Client: The target is a bacterial ClpX-type ZB domain-containing protein.

Target sequence: MKNSNAKESNVITQTDWRLQGQDWLREELLRYERYAPVRHGSEHDHCEFCWVPFRSREVPGTVREGYVTQDRRWICDTCYEDFKLMFEWILET

Starting antibody Fv: VH: EVQLVQSGAEVKKPGASVKVSCKASGYISPEDYFHWVRQAPGQGLEWIGYIINRNGVTTYRRKFQGRVTMTADTSTSTVYMELSSLRSEDTAVYYCARSHDSPGVNRFDYWGQGTLVTVSS VL: DVQVTQSPSSLSASVGDRVTITCRSSQSLEDSHFPIFMSWYLHKPGKAPQLLIYENFYRASGVPDRFSGSGSGTDFTLTISSLQPEDFATYYCQQMFEGRFTFGQGTKVEIK

Structure prediction before any mutation:
Amino acid sequence: MKNSNAKESNVITQTDWRLQGQDWLREELLRYERYAPVRHGSEHDHCEFCWVPFRSREVPGTVREGYVTQDRRWICDTCYEDFKLMFEWILET
Amino acid sequence: EVQLVQSGAEVKKPGASVKVSCKASGYISPEDYFHWVRQAPGQGLEWIGYIINRNGVTTYRRKFQGRVTMTADTSTSTVYMELSSLRSEDTAVYYCARSHDSPGVNRFDYWGQGTLVTVSS
Amino acid sequence: DVQVTQSPSSLSASVGDRVTITCRSSQSLEDSHFPIFMSWYLHKPGKAPQLLIYENFYRASGVPDRFSGSGSGTDFTLTISSLQPEDFATYYCQQMFEGRFTFGQGTKVEIK
């Protein structure tokens, strides 16, 4: 309950800036994982909603774990909690 | 190896509209964002808005809300920016730019050559 | 809206000089879920802008290592360690806030 975004759930006339028509993310099966890039090197990913960077190493302002889809799209903890009901995500254990 | 090619210069009268095109070639993804940025004479760069390639969703700087419309034609890999109710202060070079699947990281890595729009009586 | 204040507005320098340019964001860190990430662009008259630095520190492809970015919190710096003839241009920082983008007002780097 405290994790729901009251602005999004209760206000018809207002849209969260993080929502950009990400229909491909609806009903996805998510896993909670430590971040690892698809290939070795300096690559990193960003949250699909708020664009916070995911890094495997400690870097100020970045996150090291979160939710990931089968095709490796990343969602940070904050955006998962805010949008999980809207997107009807299924958490894989 | 992405290339963005913009339409040619335009001269318009106050009150008219202008529509600038930006044709993308090379490796283009549904995840790409196309931004429009302008520079008036003697001024800095000013972001106008973006359109998302996959779904045509737009976000505009508040100053331009109501006067700007961005559209995309995925069949020709071309995006458009239309600015209406032109005023002399809209005289500027208009650029399109791409960011790839990470718009929050401010990485506009490919830019068009620019389109001069002149608004004069 | 976020304001991004860039300084200086202009400077004169010689080839080989070390040049620093700063940007400060008006974004409040206490009320934000996100740290500030700054990017930097070079712009010459008649040419398209060119990305130099993104996410505060990372050089874009093909950008020489004399360009570096630093900073945290609300204060960010672009450094050119040894100015070259092709570096005389106007430099812009850029920030995203809530899906919208703001450029600093620019710093013109001129030959002394």

Consultant: All structures and binding outcomes here are computed predictions, not laboratory measurements.

Client: With H: and L: marking the binder's heavy and light chains, each numbered sequentially, would you expect L:M96L plus L:E98I to help it engage the target?

Consultant: No, the pair should hinder engagement severely. In CDR-L3, L:M96 rests against target W51, whereas leucine finds no steady partner. Isoleucine keeps the glutamate's packing against target W17 but removes its charge. The binder shifts, and L:E55 loses a hydrogen bond to target H44. Neither substitution can be blamed alone.

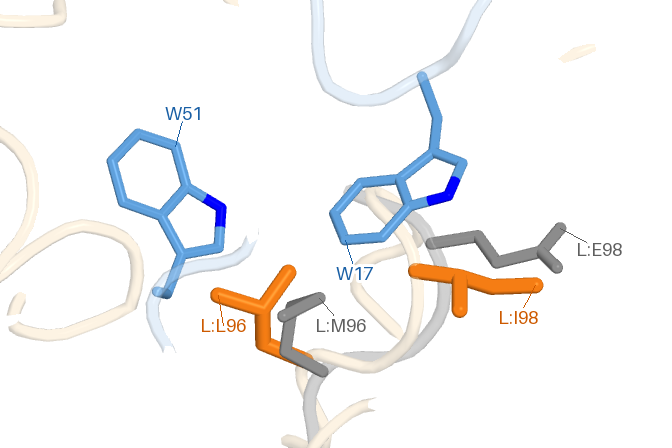
L:M96L and L:E98I near target W17 and W51, with old side chains gray, new ones orange and target residues blue. In every panel, a dashed line is a polar contact in that particular model; some don't hold up in repeat predictions, and the text doesn't count them.

Client: Would you keep or drop a variant with H:G104I and L:E55T?

Consultant: Drop it; predicted binding suffers badly. L:E55 in CDR-L2 hydrogen-bonds to target H44 and H46, while the shorter threonine only grazes W51 and P53. In CDR-H3, isoleucine adds packing against target W17 and Q20 as the pose moves. Losing a carboxylate suited to two histidines is a plausible cost, though replacing the flexible glycine may also hurt.

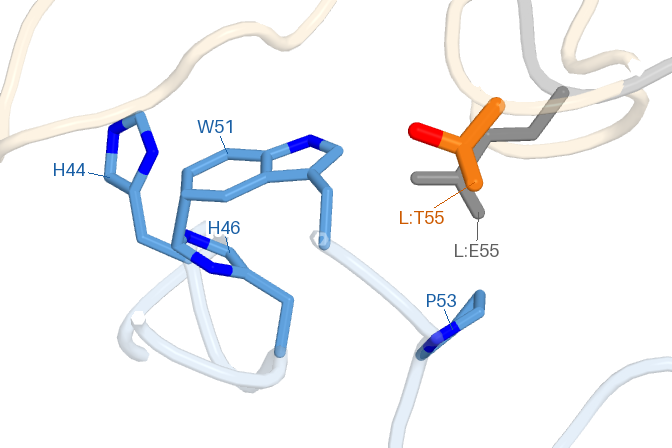
L:E55T with target H44, H46, W51 and P53.

Client: Give a verdict on H:R54W: tighter, looser or the same?

Consultant: Looser, by prediction. Tryptophan preserves this CDR-H2 position's packing against target W24 and removes a positive charge near target R73. However, the binder shifts, and H:N55, H:V57 and L:M96 lose contacts with target G21, Q20 and W51, respectively. The rigid ring may fit less easily than a flexible arginine.

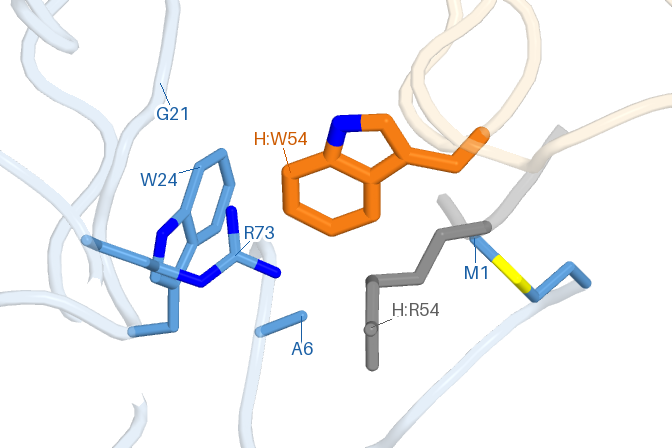
H:R54W with target G21, W24 and R73.

Client: Is the version with H:P103L and L:Y58T a better binder than the best design so far?

Consultant: No, they are predicted to be on par. Leucine in CDR-H3 gives up the proline's packing against target W51. Threonine in CDR-L2 loses the tyrosine's contact with target H44 and its hydrogen bond to R55. In the shifted pose, H:V105 takes up W51 and the H:S102 backbone bonds to target H46, which may compensate.

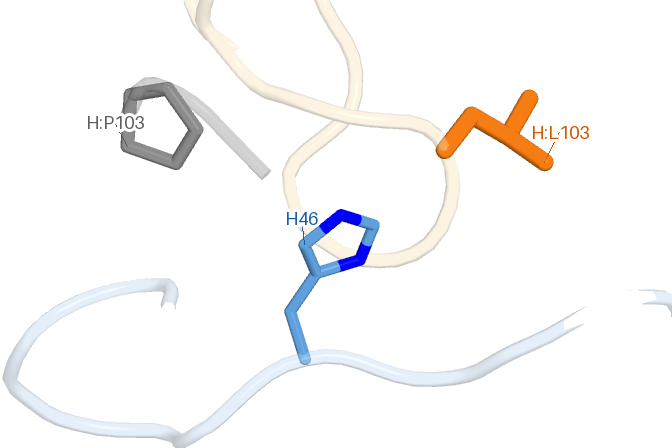
H:P103L near target H46, with the old binder overlaid on the new pose.

Client: Would you expect L:E55Q with L:G99R to help engagement?

Consultant: No, they should hinder it greatly. Glutamine removes the charge that faces target H44 and H46, and arginine puts a large cation in CDR-L3 where glycine just brushes target W17 and W51. The variant's pose is too uncertain to read contacts from. Both pairs that replace L:E55 fare much worse, which suggests the glutamate matters without proving it.

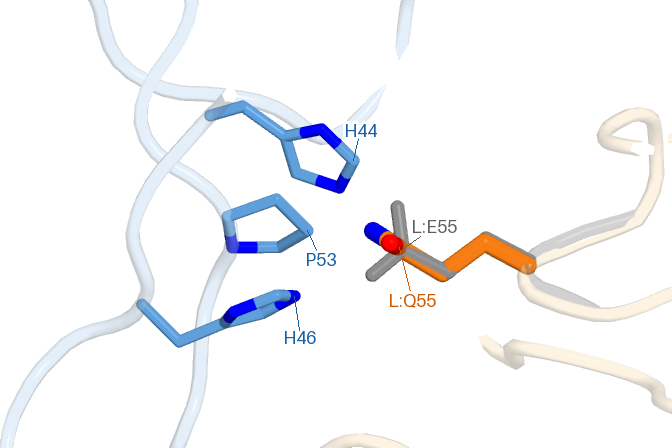
L:E55Q near target H44, H46 and P53, with the variant overlaid on the earlier design's pose.

Client: Keep or drop H:P103D with L:D31L?

Consultant: Either way; modelled binding hardly shifts, so the starting design stays. Position L:31 in CDR-L1 has no lasting target contact with either side chain. Aspartate at H:103 loses the packing against target W51, while H:Y50 gains packing against target Q20 and the H:S102 backbone bonds to H46. The proline again looks dispensable.

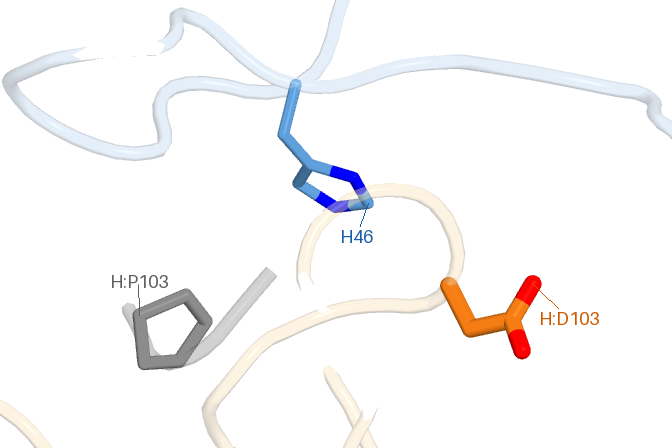
H:P103D near target H46, with the old binder overlaid on the new pose.

Client: Is binding tighter, looser or the same with L:P35N?

Consultant: About the same, as modelled. This CDR-L1 proline only skims target G61, and asparagine only skims target C50 and W51. As the pose moves, L:F34 leaves target W17, but H:Y50 meets W51. Exchanges like these seem to cancel out.

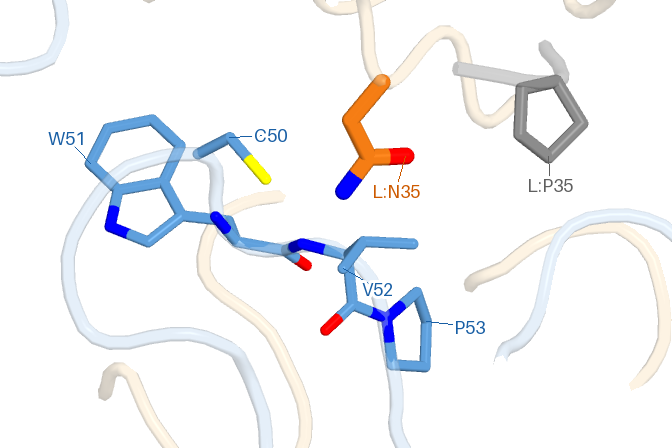
L:P35N near target C50, W51, V52 and P53, with the old binder overlaid on the new pose.

Client: Does H:D101K make a better binder than the best design so far?

Consultant: Yes, it is the better binder by prediction, and the substitution carries forward. The CDR-H3 aspartate has no steady partner. Lysine lies against target E48 and forms a salt bridge with it, while its backbone hydrogen-bonds to target H46. The pose adjusts, with H:Y50 and H:V105 replacing H:P103 against target W51. Matching the acidic E48 probably outweighs bringing a positive charge near target R73.

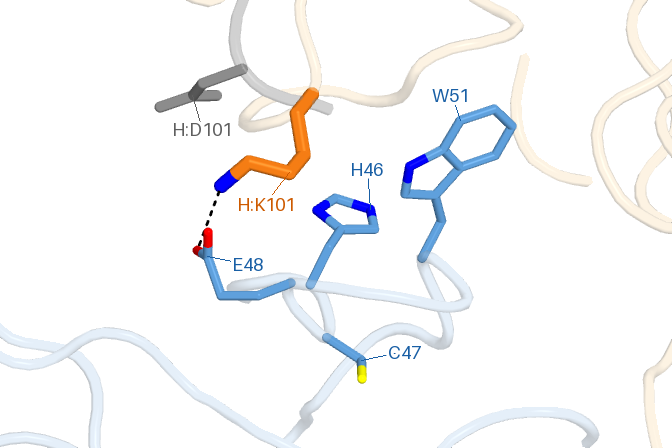
H:D101K with target H46, C47, E48 and W51.

Client: Would you expect adding H:P103Y and L:H33R to help?

Consultant: Yes, they should help, and both join H:D101K in the best design so far. In CDR-L1, histidine makes no lasting contact, whereas arginine forms a salt bridge with target D82, despite the nearby positive R18. Its neighbour L:F34 gains packing against target T78. Tyrosine at H:103, like the proline it replaces, only brushes target H46. The salt bridge is the likelier explanation, but the two substitutions are not separated.

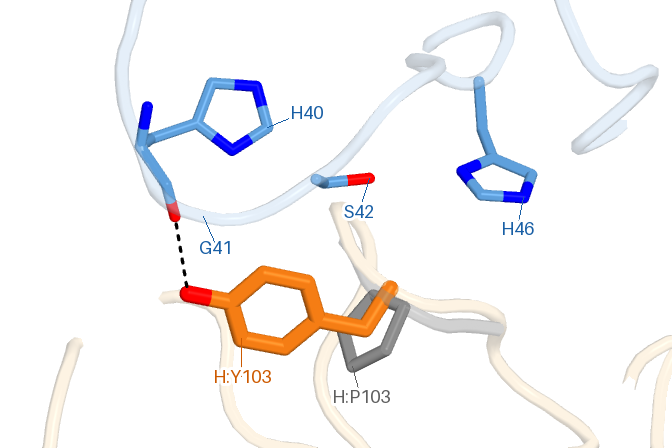
H:P103Y with target H40, G41, S42 and H46.

Client: Would you keep the variant with L:R33E and L:F37R?

Consultant: Drop it; computed binding falls sharply. Glutamate at L:33 loses the salt bridge to target D82, whose charge it now shares. Also in CDR-L1, L:F37 lies against target P53, a natural pairing of aromatic ring and proline. Arginine instead packs against target W51 and hydrogen-bonds to the backbone of C50 and W51. These new contacts apparently fail to cover the losses, and either substitution could be responsible.

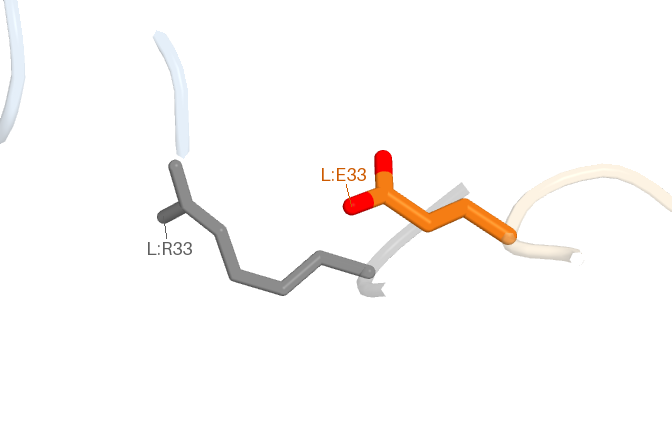
L:R33E, with the old binder overlaid on the new pose and no target residue close enough to draw.

Client: What is your verdict on H:N55M with L:F57L?

Consultant: Much the same predicted binding, so neither carries forward. In CDR-H2, methionine trades the asparagine's hydrogen bonds to the backbone of target Q20 and G21 for packing against W24. In CDR-L2, leucine scarcely reaches target V59, which phenylalanine rests against. Gains elsewhere, including a hydrogen bond from H:Y33 to target W51, may balance this.

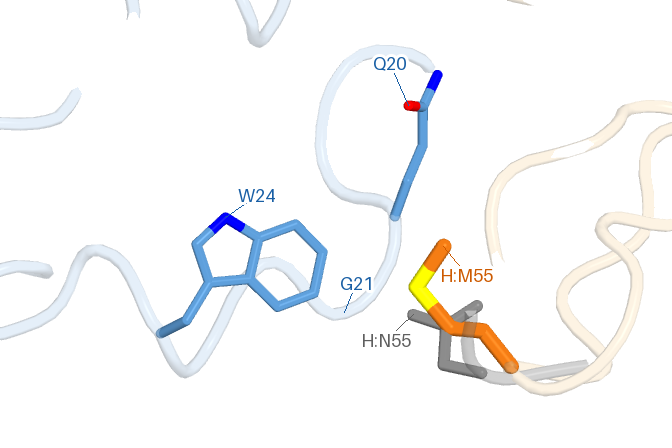
H:N55M with target Q20, G21 and W24.

Client: Is the H:S102R version better than the best design so far?

Consultant: No, the predictions put them level, and serine stays. Both residues hydrogen-bond to target H46 through the CDR-H3 backbone, which needs no particular side chain. Arginine sits near the like-charged target R73 and finds no salt bridge. H:K101 gains contacts with target E48, apparently without net benefit.

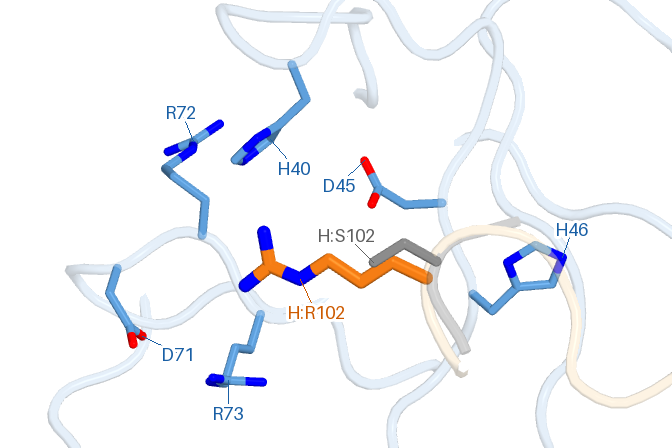
H:S102R with target D45, H46, R72 and R73.

Client: Would you expect H:S102R together with H:E31D to help engagement?

Consultant: Yes, the pair should help, and both carry forward. In CDR-H1, the shorter aspartate keeps the salt bridge to target R73 without the glutamate's closeness to the acidic E48. H:R102 keeps the backbone bond to target H46, and now forms a salt bridge with D45, hydrogen-bonds to the R72 backbone and lies along R73. Since H:S102R alone is neutral, H:E31D appears to matter, either by easing repulsion or by letting the arginine settle. No variant shows whether aspartate would suffice alone.

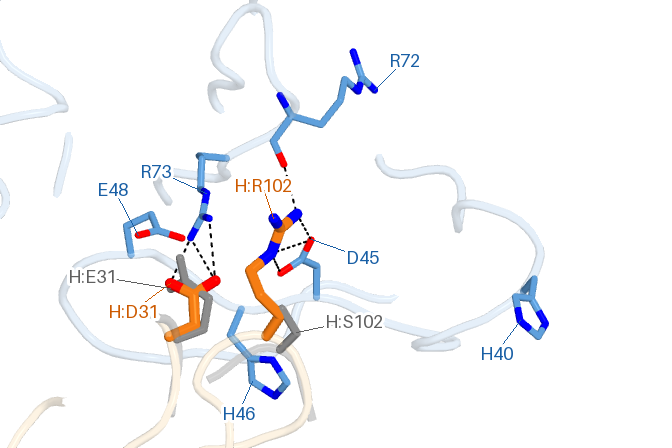
H:S102R and H:E31D with target D45, H46, E48, R72 and R73.

Client: Keep or drop H:G104L?

Consultant: Drop it; binding is expected to suffer. Leucine packs against target H46, which the CDR-H3 glycine only grazes. However, L:E55 loses its own packing there, as do H:R102 against target R73 and L:F57 against target V59. Bulk here may disturb the surrounding fit, consistent with the earlier variant containing H:G104I.

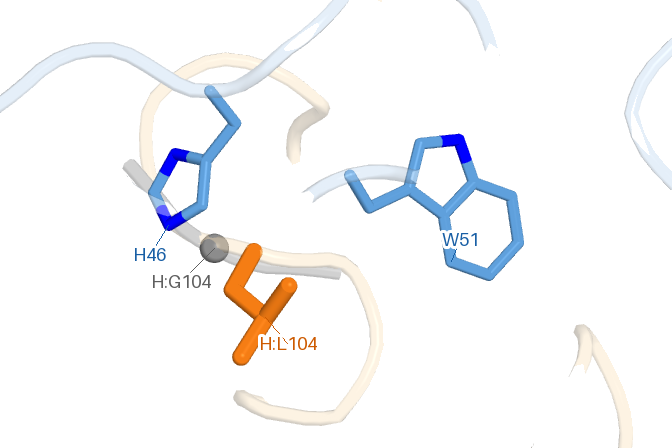
H:G104L with target H46 and W51.

Client: Tighter, looser or the same with L:M96S?

Consultant: About the same in the predictions, so methionine stays. The small serine gives up most of this CDR-L3 contact with target W51, and L:E55 loses its hydrogen bond to target H44. New packing of L:P35 and L:F37 around target G61 may compensate. Methionine thus looks nonessential here, which cautions against blaming its loss for the first variant's result.

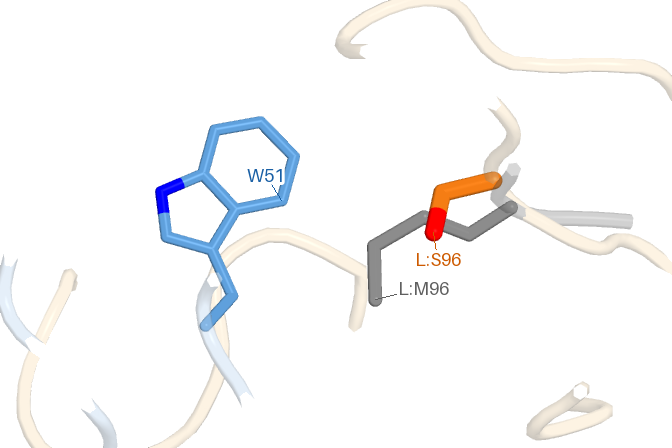
L:M96S with target W51.

Client: Which design is best overall?

Consultant: The one carrying H:E31D, H:D101K, H:S102R, H:P103Y and L:H33R. Its predicted binding is far better than the starting design's, and its interface is modelled with confidence.

Final sequence: VH: EVQLVQSGAEVKKPGASVKVSCKASGYISPDDYFHWVRQAPGQGLEWIGYIINRNGVTTYRRKFQGRVTMTADTSTSTVYMELSSLRSEDTAVYYCARSHKRYGVNRFDYWGQGTLVTVSS VL: DVQVTQSPSSLSASVGDRVTITCRSSQSLEDSRFPIFMSWYLHKPGKAPQLLIYENFYRASGVPDRFSGSGSGTDFTLTISSLQPEDFATYYCQQMFEGRFTFGQGTKVEIK

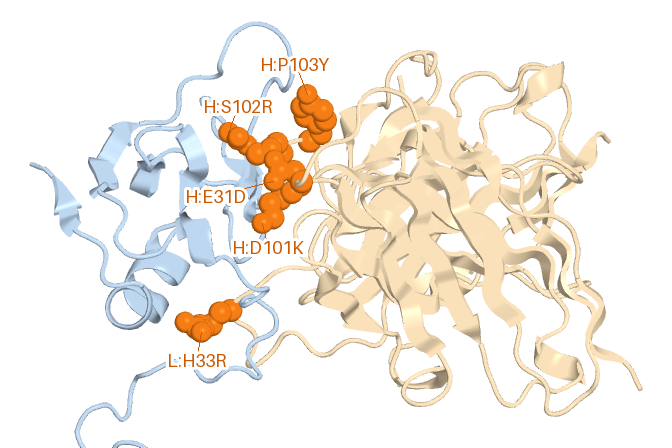
The final complex, with the target pale blue, the binder pale orange and side chains that differ from the start as orange spheres.

Client: What does this target want from a binder?

Consultant: The predictions favor long, positive side chains facing its acids: H:K101 for target E48, H:R102 for D45 and L:R33 for D82. They favor H:R102 in company with the short acid H:D31, which pairs with target R73. They also favor keeping L:E55 against target H44, H46 and R55, though that evidence comes from paired substitutions.

Around these charges, the modelled interface uses aromatic and nonpolar packing: H:Y33, H:Y50 and H:V105 against target W51, L:F34 against W17 and L:F37 against P53. CDR-H2 covers target Q20, G21 and W24. Positions H:103 and L:35 tolerate change.

The predictions argue against bulk at H:104, tryptophan at H:54, and the pairs L:M96L with L:E98I, L:E55Q with L:G99R, and L:R33E with L:F37R. On this surface, a new contact or a removed repulsion seems worthwhile only when the rest of the interface holds or finds substitutes.